Notes on a nanobody against a bacterial RelE/ParE family toxin

Target, a type II toxin-antitoxin system toxin of the RelE/ParE family, from bacteria: MIKFEVVLQTQPKKYYQKVDSKTAKTLEKCFGDLEDNPFYKPGKIKRMKGRVKLFRYTLNGLRVVYEVSVENKKVGVLLIGPRGDIYKKI
Starting binder, a nanobody of 117 residues: QVQLQESGGGLVQPGGSLRLSCAASGSFSSIAIFGWYRQAPGKQRELVAAIDSKGGAAYADSVKGRFTISRDNAKNTVYLQMNSLKPEDTAVYYCTAQGDTSEPGYWGQGTQVTVSS

Backbone model:
Amino acid sequence: MIKFEVVLQTQPKKYYQKVDSKTAKTLEKCFGDLEDNPFYKPGKIKRMKGRVKLFRYTLNGLRVVYEVSVENKKVGVLLIGPRGDIYKKI
Amino acid sequence: QVQLQESGGGLVQPGGSLRLSCAASGSFSSIAIFGWYRQAPGKQRELVAAIDSKGGAAYADSVKGRFTISRDNAKNTVYLQMNSLKPEDTAVYYCTAQGDTSEPGYWGQGTQVTVSS
Repeated sequence: MIKFEVVLQTQPKKYYQKVDSKTAKTLEKCFGDLEDNPFYKPGKIKRMKGRVKLFRYTLNGLRVVYEVSVENKKVGVLLIGPRGDIYKKI
Repeated sequence: QVQLQESGGGLVQPGGSLRLSCAASGSFSSIAIFGWYRQAPGKQRELVAAIDSKGGAAYADSVKGRFTISRDNAKNTVYLQMNSLKPEDTAVYYCTAQGDTSEPGYWGQGTQVTVSS
């Protein structure tokens, strides 16, 4: 099994610290999934159209935008927020 | 939009070698990430290796040191060199590609690798 290190940038870190416990658990499940395979999770992981090296993980009205460094085995989480216009912050 | 065609599977004895190839064709600008997955009977599909556009590669622990992923960007082709094959490597191997403009990622139809006496 390839294990990736998930690293939160500033916005995702603050977002994760502010959410309720239910949402935090959902995000923790997402981070665990990304550690195991950041490329494929049916119904949840897709590549972002028009954005080089960006992926999204979709969960219960939220999206997690991240990039993958295969060489370094790292997942950089860039943005967490409600579906919709979160992509404009990047 | 993008089609992936695997080749190079087959029957091989333990300790043997095989080289898998996967050519990407169709409408795309470039392939950011190629990957190889495998699925043994009764098991879940697992990620074996991945390679980015700069040649950075990662491997599952079970194949590290025995398998090498590589790519030819001019041909949009990814390879998996499989050495020191074991019966536990028996599976259908699937190629994947993550394009720059495509969503979702793409999958090949798979190629069978059987390692048996």

Residues are numbered sequentially along each chain as shown, so the nanobody positions do not follow an antibody numbering scheme. Toxins of this family are normally held in check by a partner antitoxin. Every structure here is modelled, and every shift in binding is a computer's estimate from the predicted interface; nothing has been measured.

The site on the target mixes greasy and positively charged surface. Ile2, Phe39, Tyr40, Phe55 and Val70 offer hydrophobic or aromatic contact, while Lys46, Arg47, Lys49, Lys53 and Lys73 bring positive charge. Glu71 is an acidic exception at the edge.

In the starting binder, Ile33 in the first binding loop (CDR1) lies against the target's Phe39 and Phe55. Ala50 and Ala58 in the second loop (CDR2) meet Phe39 and the Ile2/Lys73 area. In the third loop (CDR3), Gln98 touches Phe55, and the backbones of Gly99 and Asp100 hydrogen-bond to Arg47. From the framework, Tyr37 hydrogen-bonds to Asn37, Leu47 covers Ile2 and Phe39, and Trp107 rests on Tyr40. The starting binder is the first parent sequence. Each mutant is compared with the current parent, and replaces it only when predicted to bind better.

Think of glutamine 98 to tyrosine as a neutral change for predicted binding. Residue 98 opens CDR3. Glutamine touches the target's Phe55; tyrosine instead lies along Phe39 and Arg47, and its side chain hydrogen-bonds to the backbone of Phe39. The new contacts look richer, but the contact with Phe55 is gone, and one may simply offset the other. The parent sequence stays as it was.

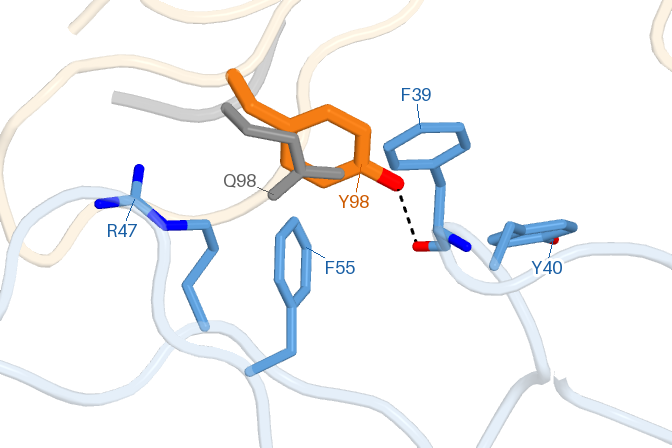
Glutamine 98 (gray) changed to tyrosine (orange), with the target's Phe39, Tyr40, Arg47 and Phe55 in blue. Throughout, dashed lines are the polar contacts of just the one model drawn; the text counts only contacts that most of the models share.

Scored: alanine 32 to tyrosine, isoleucine 33 to leucine and glutamine 98 to tyrosine, together on the starting sequence. Predicted verdict: gain. In CDR1, Ala32 has no steady contact with the target, while Tyr32 reaches Lys53. Leu33 keeps Phe39 but gives up Phe55. Tyr98 now touches Phe55 as well as Phe39 and Arg47, and keeps its hydrogen bond to the Phe39 backbone. Since tyrosine 98 alone is neutral, the improvement seems to need one or both of the CDR1 changes, but this mutant cannot say which. All three are carried forward in the new parent sequence.

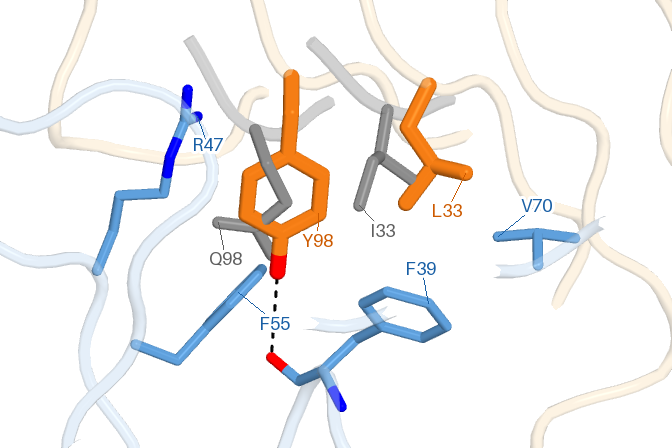
Glutamine 98 to tyrosine and isoleucine 33 to leucine, shown near the target's Phe39, Arg47, Phe55 and Val70.

Swap in aspartate for threonine 101 and the binder is predicted to bind just like the parent sequence. Position 101 sits in the middle of CDR3. Threonine grazes the target's Val52, and aspartate grazes Arg47 instead. A negative charge near an arginine sounds attractive, but the contact is slight and no salt bridge forms in the model, which probably explains the flat result. The change is not kept.

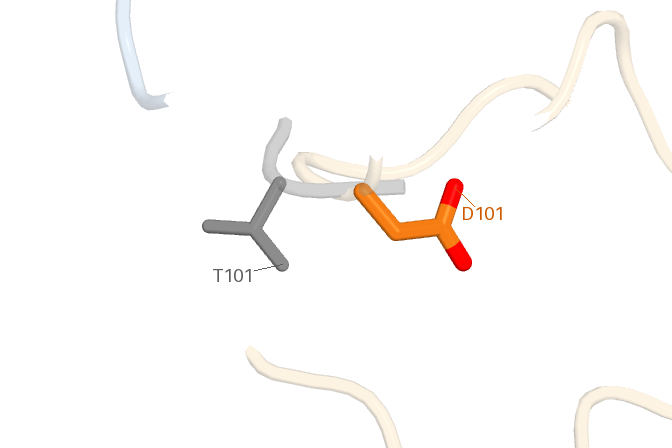
Threonine 101 to aspartate, with the old binder laid onto the new pose; no target residue is close enough to be drawn.

Entry type: mutant. Change: alanine 50 to phenylalanine. Verdict: strongly destabilizing for predicted binding. Ala50, in CDR2, makes only light contact with Ile2, Phe39 and Val70 on the target. With phenylalanine the model no longer settles on a trustworthy placement, so there are no new contacts to interpret. The surroundings are hydrophobic, so polarity is not the obvious problem; the likelier one is size, a large ring where a methyl group had been. The parent sequence is unchanged.

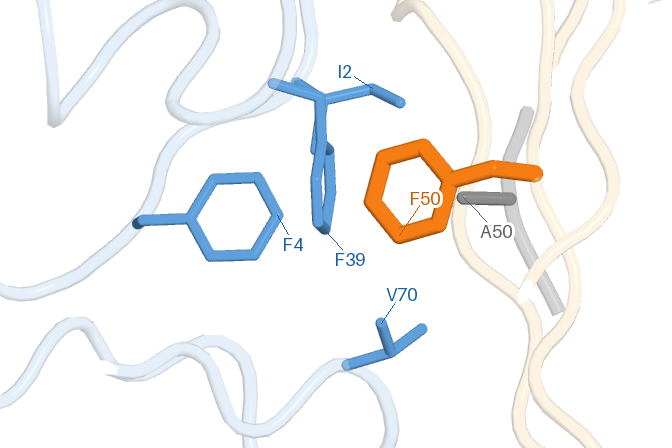
Alanine 50 to phenylalanine, with the target's Ile2, Phe4, Phe39 and Val70.

For tyrosine 32 to isoleucine, the model expects binding to fall. This change isolates one of the CDR1 positions. Tyr32 lies against the target's Lys53; Ile32 leaves that lysine and touches Arg47 and Val52. The mutant therefore loses ground despite having neighbors to touch. A plausible reason is that an aromatic ring suits this positively charged surface better than a smaller aliphatic side chain. Tyrosine stays at 32.

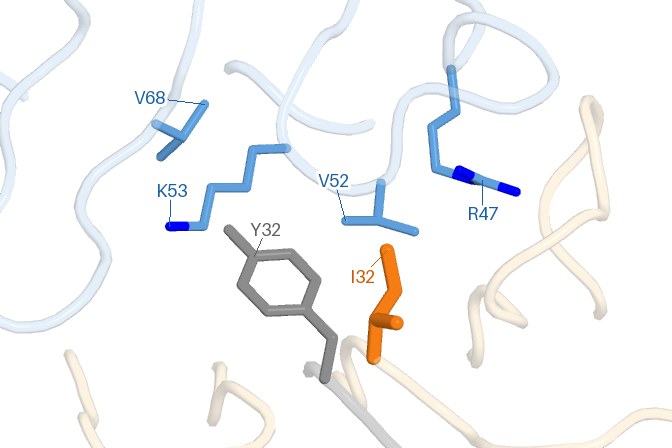
Tyrosine 32 to isoleucine, beside the target's Arg47, Val52, Lys53 and Val68.

It is alanine 50 to glutamate that is being evaluated, and the result is predicted to be a much looser binder of the target than the parent sequence. The light touches of Ala50 on Ile2, Phe39 and Val70 give way to a model without a dependable pose. Glutamate is also larger than alanine, so the size explanation still holds, and here a negative charge facing hydrophobic residues may add to the cost. Alanine 50 remains.

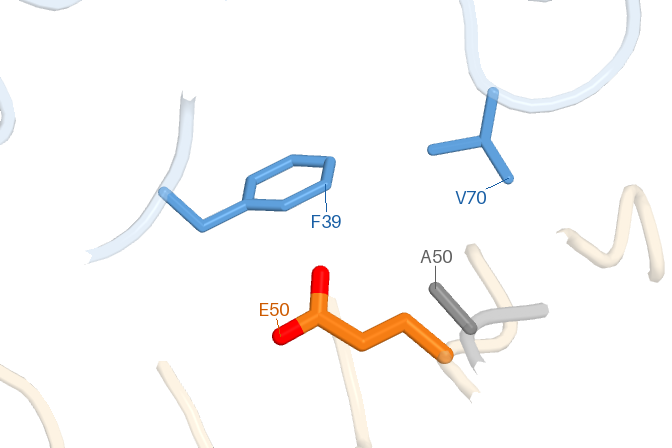
Alanine 50 to glutamate, near the target's Phe39 and Val70.

Think of leucine 33 to phenylalanine as a severe downgrade to predicted binding. Leu33, in CDR1, rests on the target's Phe39. Two aromatic rings might be expected to get along, yet the model finds no reliable arrangement for Phe33. The contacts cannot show why; the larger ring may be too bulky for the space that leucine fills. Leucine is retained.

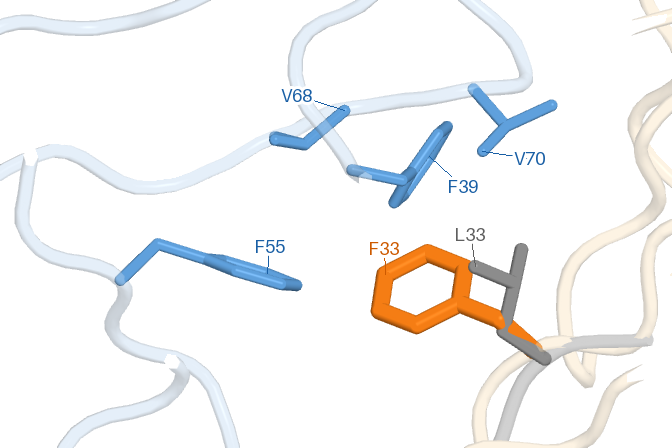
Leucine 33 to phenylalanine, with the target's Phe39, Phe55, Val68 and Val70.

Scored: alanine 50 to tryptophan. Predicted verdict: loss, and a large one. The small CDR2 alanine that brushes Ile2, Phe39 and Val70 is replaced by the bulkiest natural side chain, and once more the predicted pose cannot be trusted. Phenylalanine, glutamate and tryptophan differ in charge and polarity, but all are bigger than alanine, so limited room is the simplest inference that covers the three. The parent sequence stands.

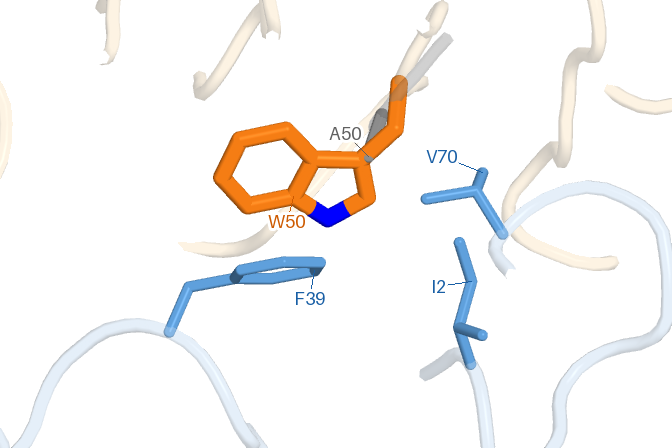
Alanine 50 to tryptophan, drawn with the target's Ile2, Phe39 and Val70.

Swap in lysine for tyrosine 32, asparagine for tyrosine 59 and asparagine for aspartate 100, and the binder ends up a far weaker one by prediction. In the parent, Tyr32 covers the target's Lys53, Tyr59 in CDR2 grazes Ile2, and Asp100 in CDR3 lightly touches Arg47 and Val52. The mutant has no dependable pose. Lysine 32 would bring positive charge towards a positive surface, and asparagine 100 removes a negative one, so charge may contribute, but the three effects cannot be separated. None is adopted.

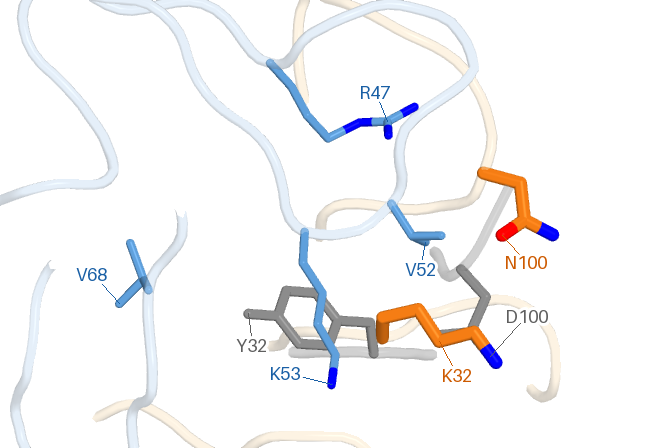
Tyrosine 32 to lysine and aspartate 100 to asparagine, near the target's Arg47, Val52, Lys53 and Val68.

Entry type: mutant. Changes: leucine 33 to methionine, tyrosine 98 to phenylalanine and aspartate 100 to tyrosine. Verdict: strongly destabilizing for predicted binding. Leu33 had rested on the target's Phe39, Tyr98 had held the Phe39 backbone through its side chain, and Asp100 had grazed Arg47 and Val52. Phenylalanine 98 lacks the hydroxyl needed for that hydrogen bond, and tyrosine 100 drops a negative charge. Either could hurt, but with no trustworthy pose and three changes at once, the blame stays shared. The parent sequence is kept.

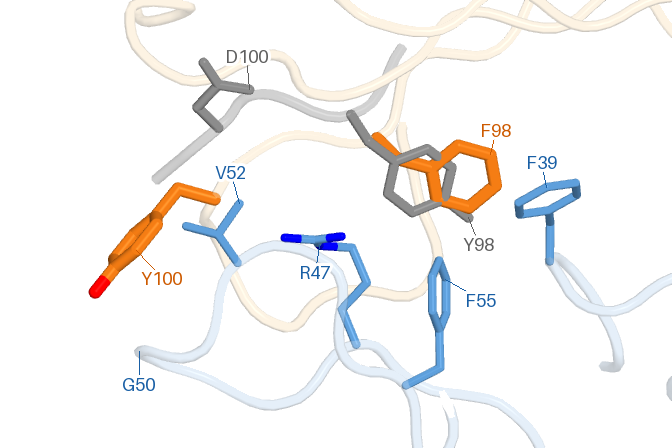
Tyrosine 98 to phenylalanine and aspartate 100 to tyrosine, with the target's Phe39, Arg47, Gly50, Val52 and Phe55.

For threonine 101 to glutamine, the model expects binding to hold. The CDR3 side chain moves from a light touch on the target's Val52 to an equally light one on Arg47. Nearby, the side chain of Ser102 gains a hydrogen bond to the backbone of Lys49. That extra bond brings no predicted benefit, and the contacts do not explain why. Threonine remains in the parent sequence.

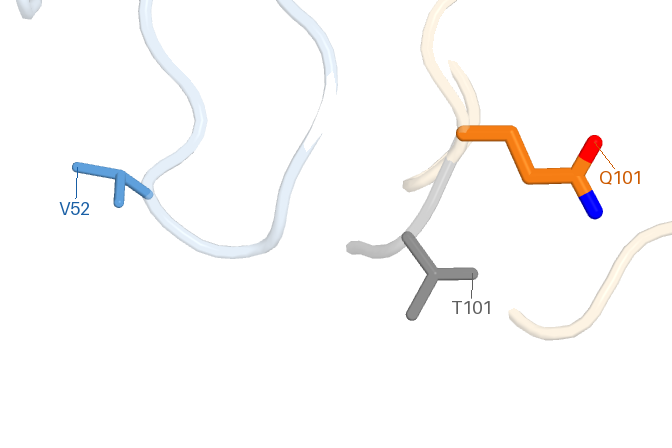
Threonine 101 to glutamine, with the target's Val52.

It is threonine 101 to asparagine that is being evaluated, and the resulting binder is predicted to be as tight a binder of the target as the parent sequence. Asparagine, like glutamine and aspartate at this position, trades a graze on Val52 for a graze on Arg47. The side chain seems to have too little contact with the target for its identity to matter much. This change is left out too.

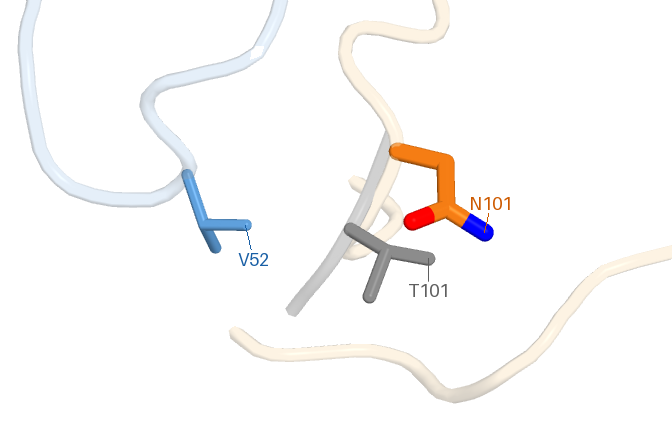
Threonine 101 to asparagine, with the target's Val52.

Think of leucine 33 to valine, glycine 56 to arginine and tyrosine 59 to phenylalanine, taken together, as a severe downgrade to predicted binding. Leu33 gives up its place on the target's Phe39 to a shorter side chain. Gly56, in CDR2, had brushed Val70 and Glu71, and Tyr59 had brushed Ile2. Arginine near Glu71 could in principle pair with it, but no reliable pose appears. Which change does the damage is unresolved, and the parent sequence is not altered.

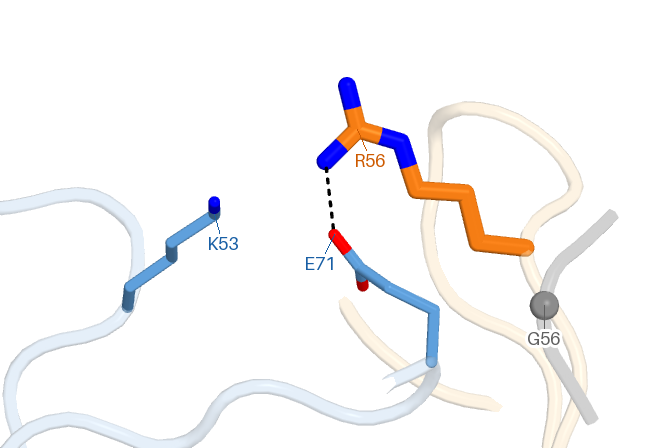
Glycine 56 to arginine, near the target's Lys53 and Glu71.

Scored: proline 104 to aspartate. Predicted verdict: gain, and a large one. Pro104, late in CDR3, has no steady contact with the target. Asp104 forms a salt bridge with Lys46, a natural match of opposite charges. Its neighbor Glu103 also comes into play, lying against Lys46 and pairing backbone to backbone with Arg47. As a single change, the gain belongs to aspartate 104, probably through the new charge pairing and the closer fit of the loop around it. It joins the parent sequence.

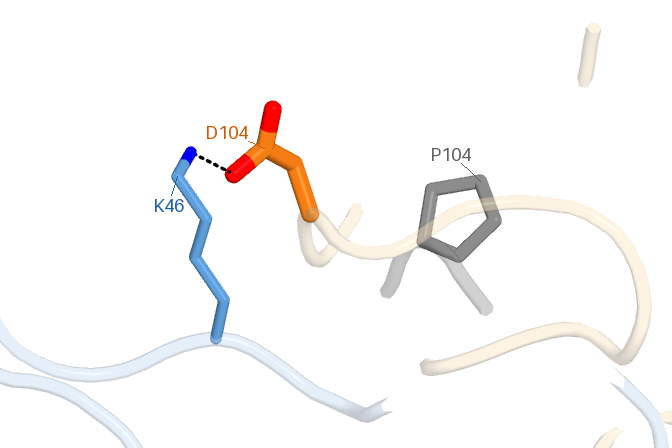
Proline 104 to aspartate, beside the target's Lys46.

Swap in aspartate for threonine 101 on this new parent and the binder is again predicted to bind just like the parent sequence. Threonine now grazes the target's Arg47, and aspartate grazes both Arg47 and Lys49. Even with two positive residues nearby, no salt bridge is modelled, so the added charge appears too loosely engaged to count. Threonine stays.

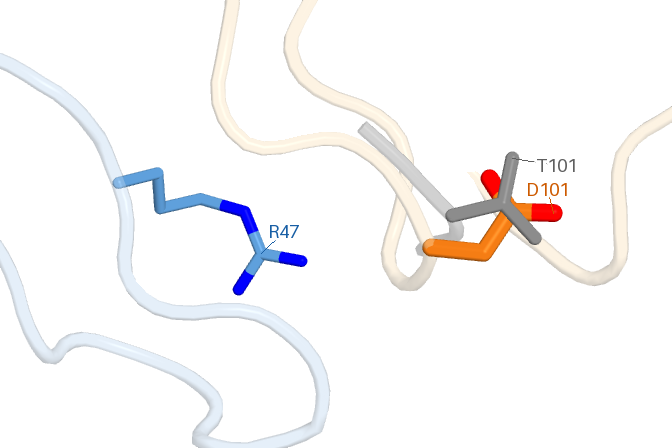
Threonine 101 to aspartate in the newer parent, with the target's Arg47.

Entry type: mutant. Changes: threonine 101 to aspartate, serine 102 to aspartate and glutamate 103 to proline. Verdict: destabilizing for predicted binding. The backbone hydrogen bonds from 102 and 103 to the target's Arg47 survive. What disappears is the side chain of Glu103, which had lain against Lys46, Arg47 and Lys49 and formed a salt bridge with the target's Arg56. Aspartate 101 alone is neutral, so suspicion falls on the other two changes, though this mutant does not separate them. None is carried forward.

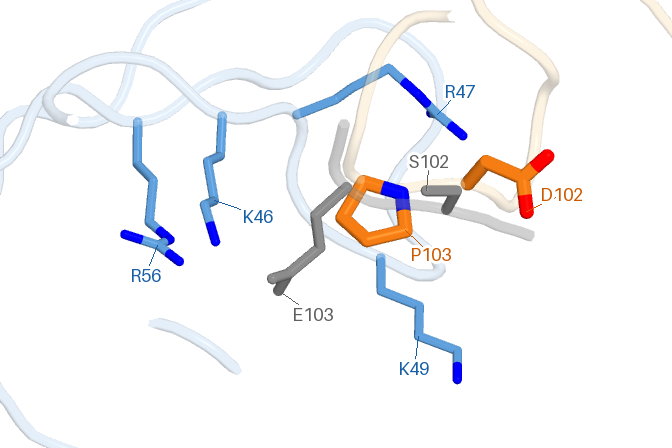
Glutamate 103 to proline and serine 102 to aspartate, with the target's Lys46, Arg47, Lys49 and Arg56.

For glutamate 103 to proline alone, the model expects binding to fall. Proline keeps contact with the target's Lys46 and the backbone pairing with Arg47, but the salt bridge to Arg56 and the contacts with the Arg47 and Lys49 side chains are lost, as is the backbone hydrogen bond from Ser102 to Arg47. The likely reason is the missing negative charge in a strongly positive neighborhood. Glutamate 103 is kept.

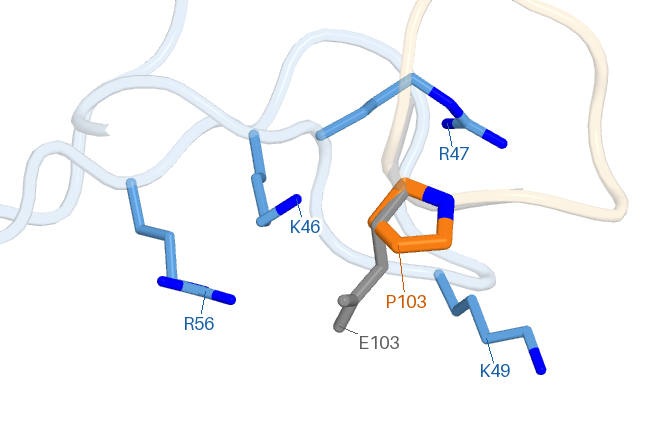
Glutamate 103 to proline on its own, with the target's Lys46, Arg47, Lys49 and Arg56.

It is glycine 105 to leucine that is being evaluated, and the result is predicted to be a tighter binder of the target than the parent sequence. Gly105, near the end of CDR3, has no steady contact; Leu105 rests on Tyr40. Tyr32 also gains contact with Arg47. In exchange, Tyr37 no longer lies on Tyr40, Asp52 leaves Val70, and Glu103 leaves Lys46. The added hydrophobic contact with Tyr40 probably outweighs these losses. Leucine 105 enters the parent sequence.

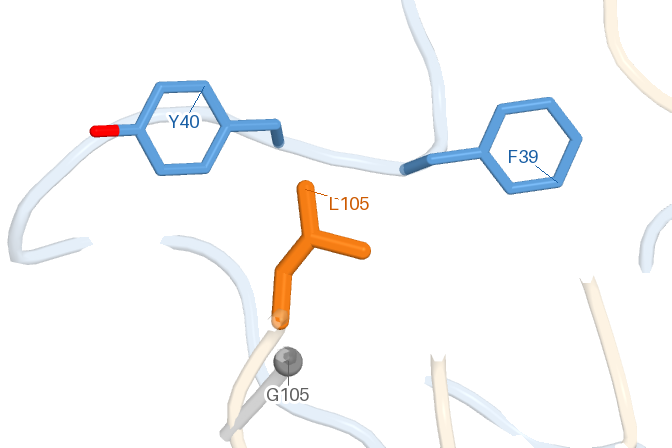
Glycine 105 to leucine, with the target's Phe39 and Tyr40.

The best design overall is this last parent sequence, which carries tyrosine 32, leucine 33, tyrosine 98, aspartate 104 and leucine 105. It is predicted to bind far better than the starting binder.

Final binder: QVQLQESGGGLVQPGGSLRLSCAASGSFSSIYLFGWYRQAPGKQRELVAAIDSKGGAAYADSVKGRFTISRDNAKNTVYLQMNSLKPEDTAVYYCTAYGDTSEDLYWGQGTQVTVSS

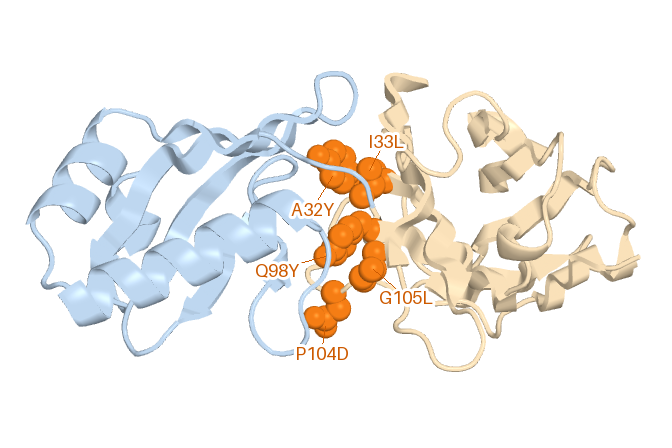
The whole final complex, with the target in pale blue, the binder in pale orange, and the side chains that differ from the start as orange spheres.

For this target, the predictions favor a binder that combines negative charge, aromatic contact and modest hydrophobic side chains, each in its own place. Late in CDR3, aspartate at 104 answers Lys46, and glutamate at 103 does better than proline beside the lysines and arginines. Leucine at 105 adds grease against Tyr40.

In CDR1, position 32 favors tyrosine over isoleucine; lysine there appears only in a failed combination, so its own effect is unknown. Position 33 suits leucine against Phe39, and phenylalanine is heavily disfavored. Methionine and valine were never tested alone. Tyrosine at 98 makes good modelled contacts but is neutral by itself at the start, and its hydroxyl's value remains unproven.

Position 50 should stay small, since every larger residue tried there is predicted to be very costly. Position 101 is permissive: aspartate, glutamine and asparagine all leave predicted binding unchanged. Positions 56, 59 and 100 were changed only in groups, so they support no firm rule. The broader caution is that charge helps where it is modelled to engage a partner, as at 104, and that being merely nearby, as at 101, earns nothing.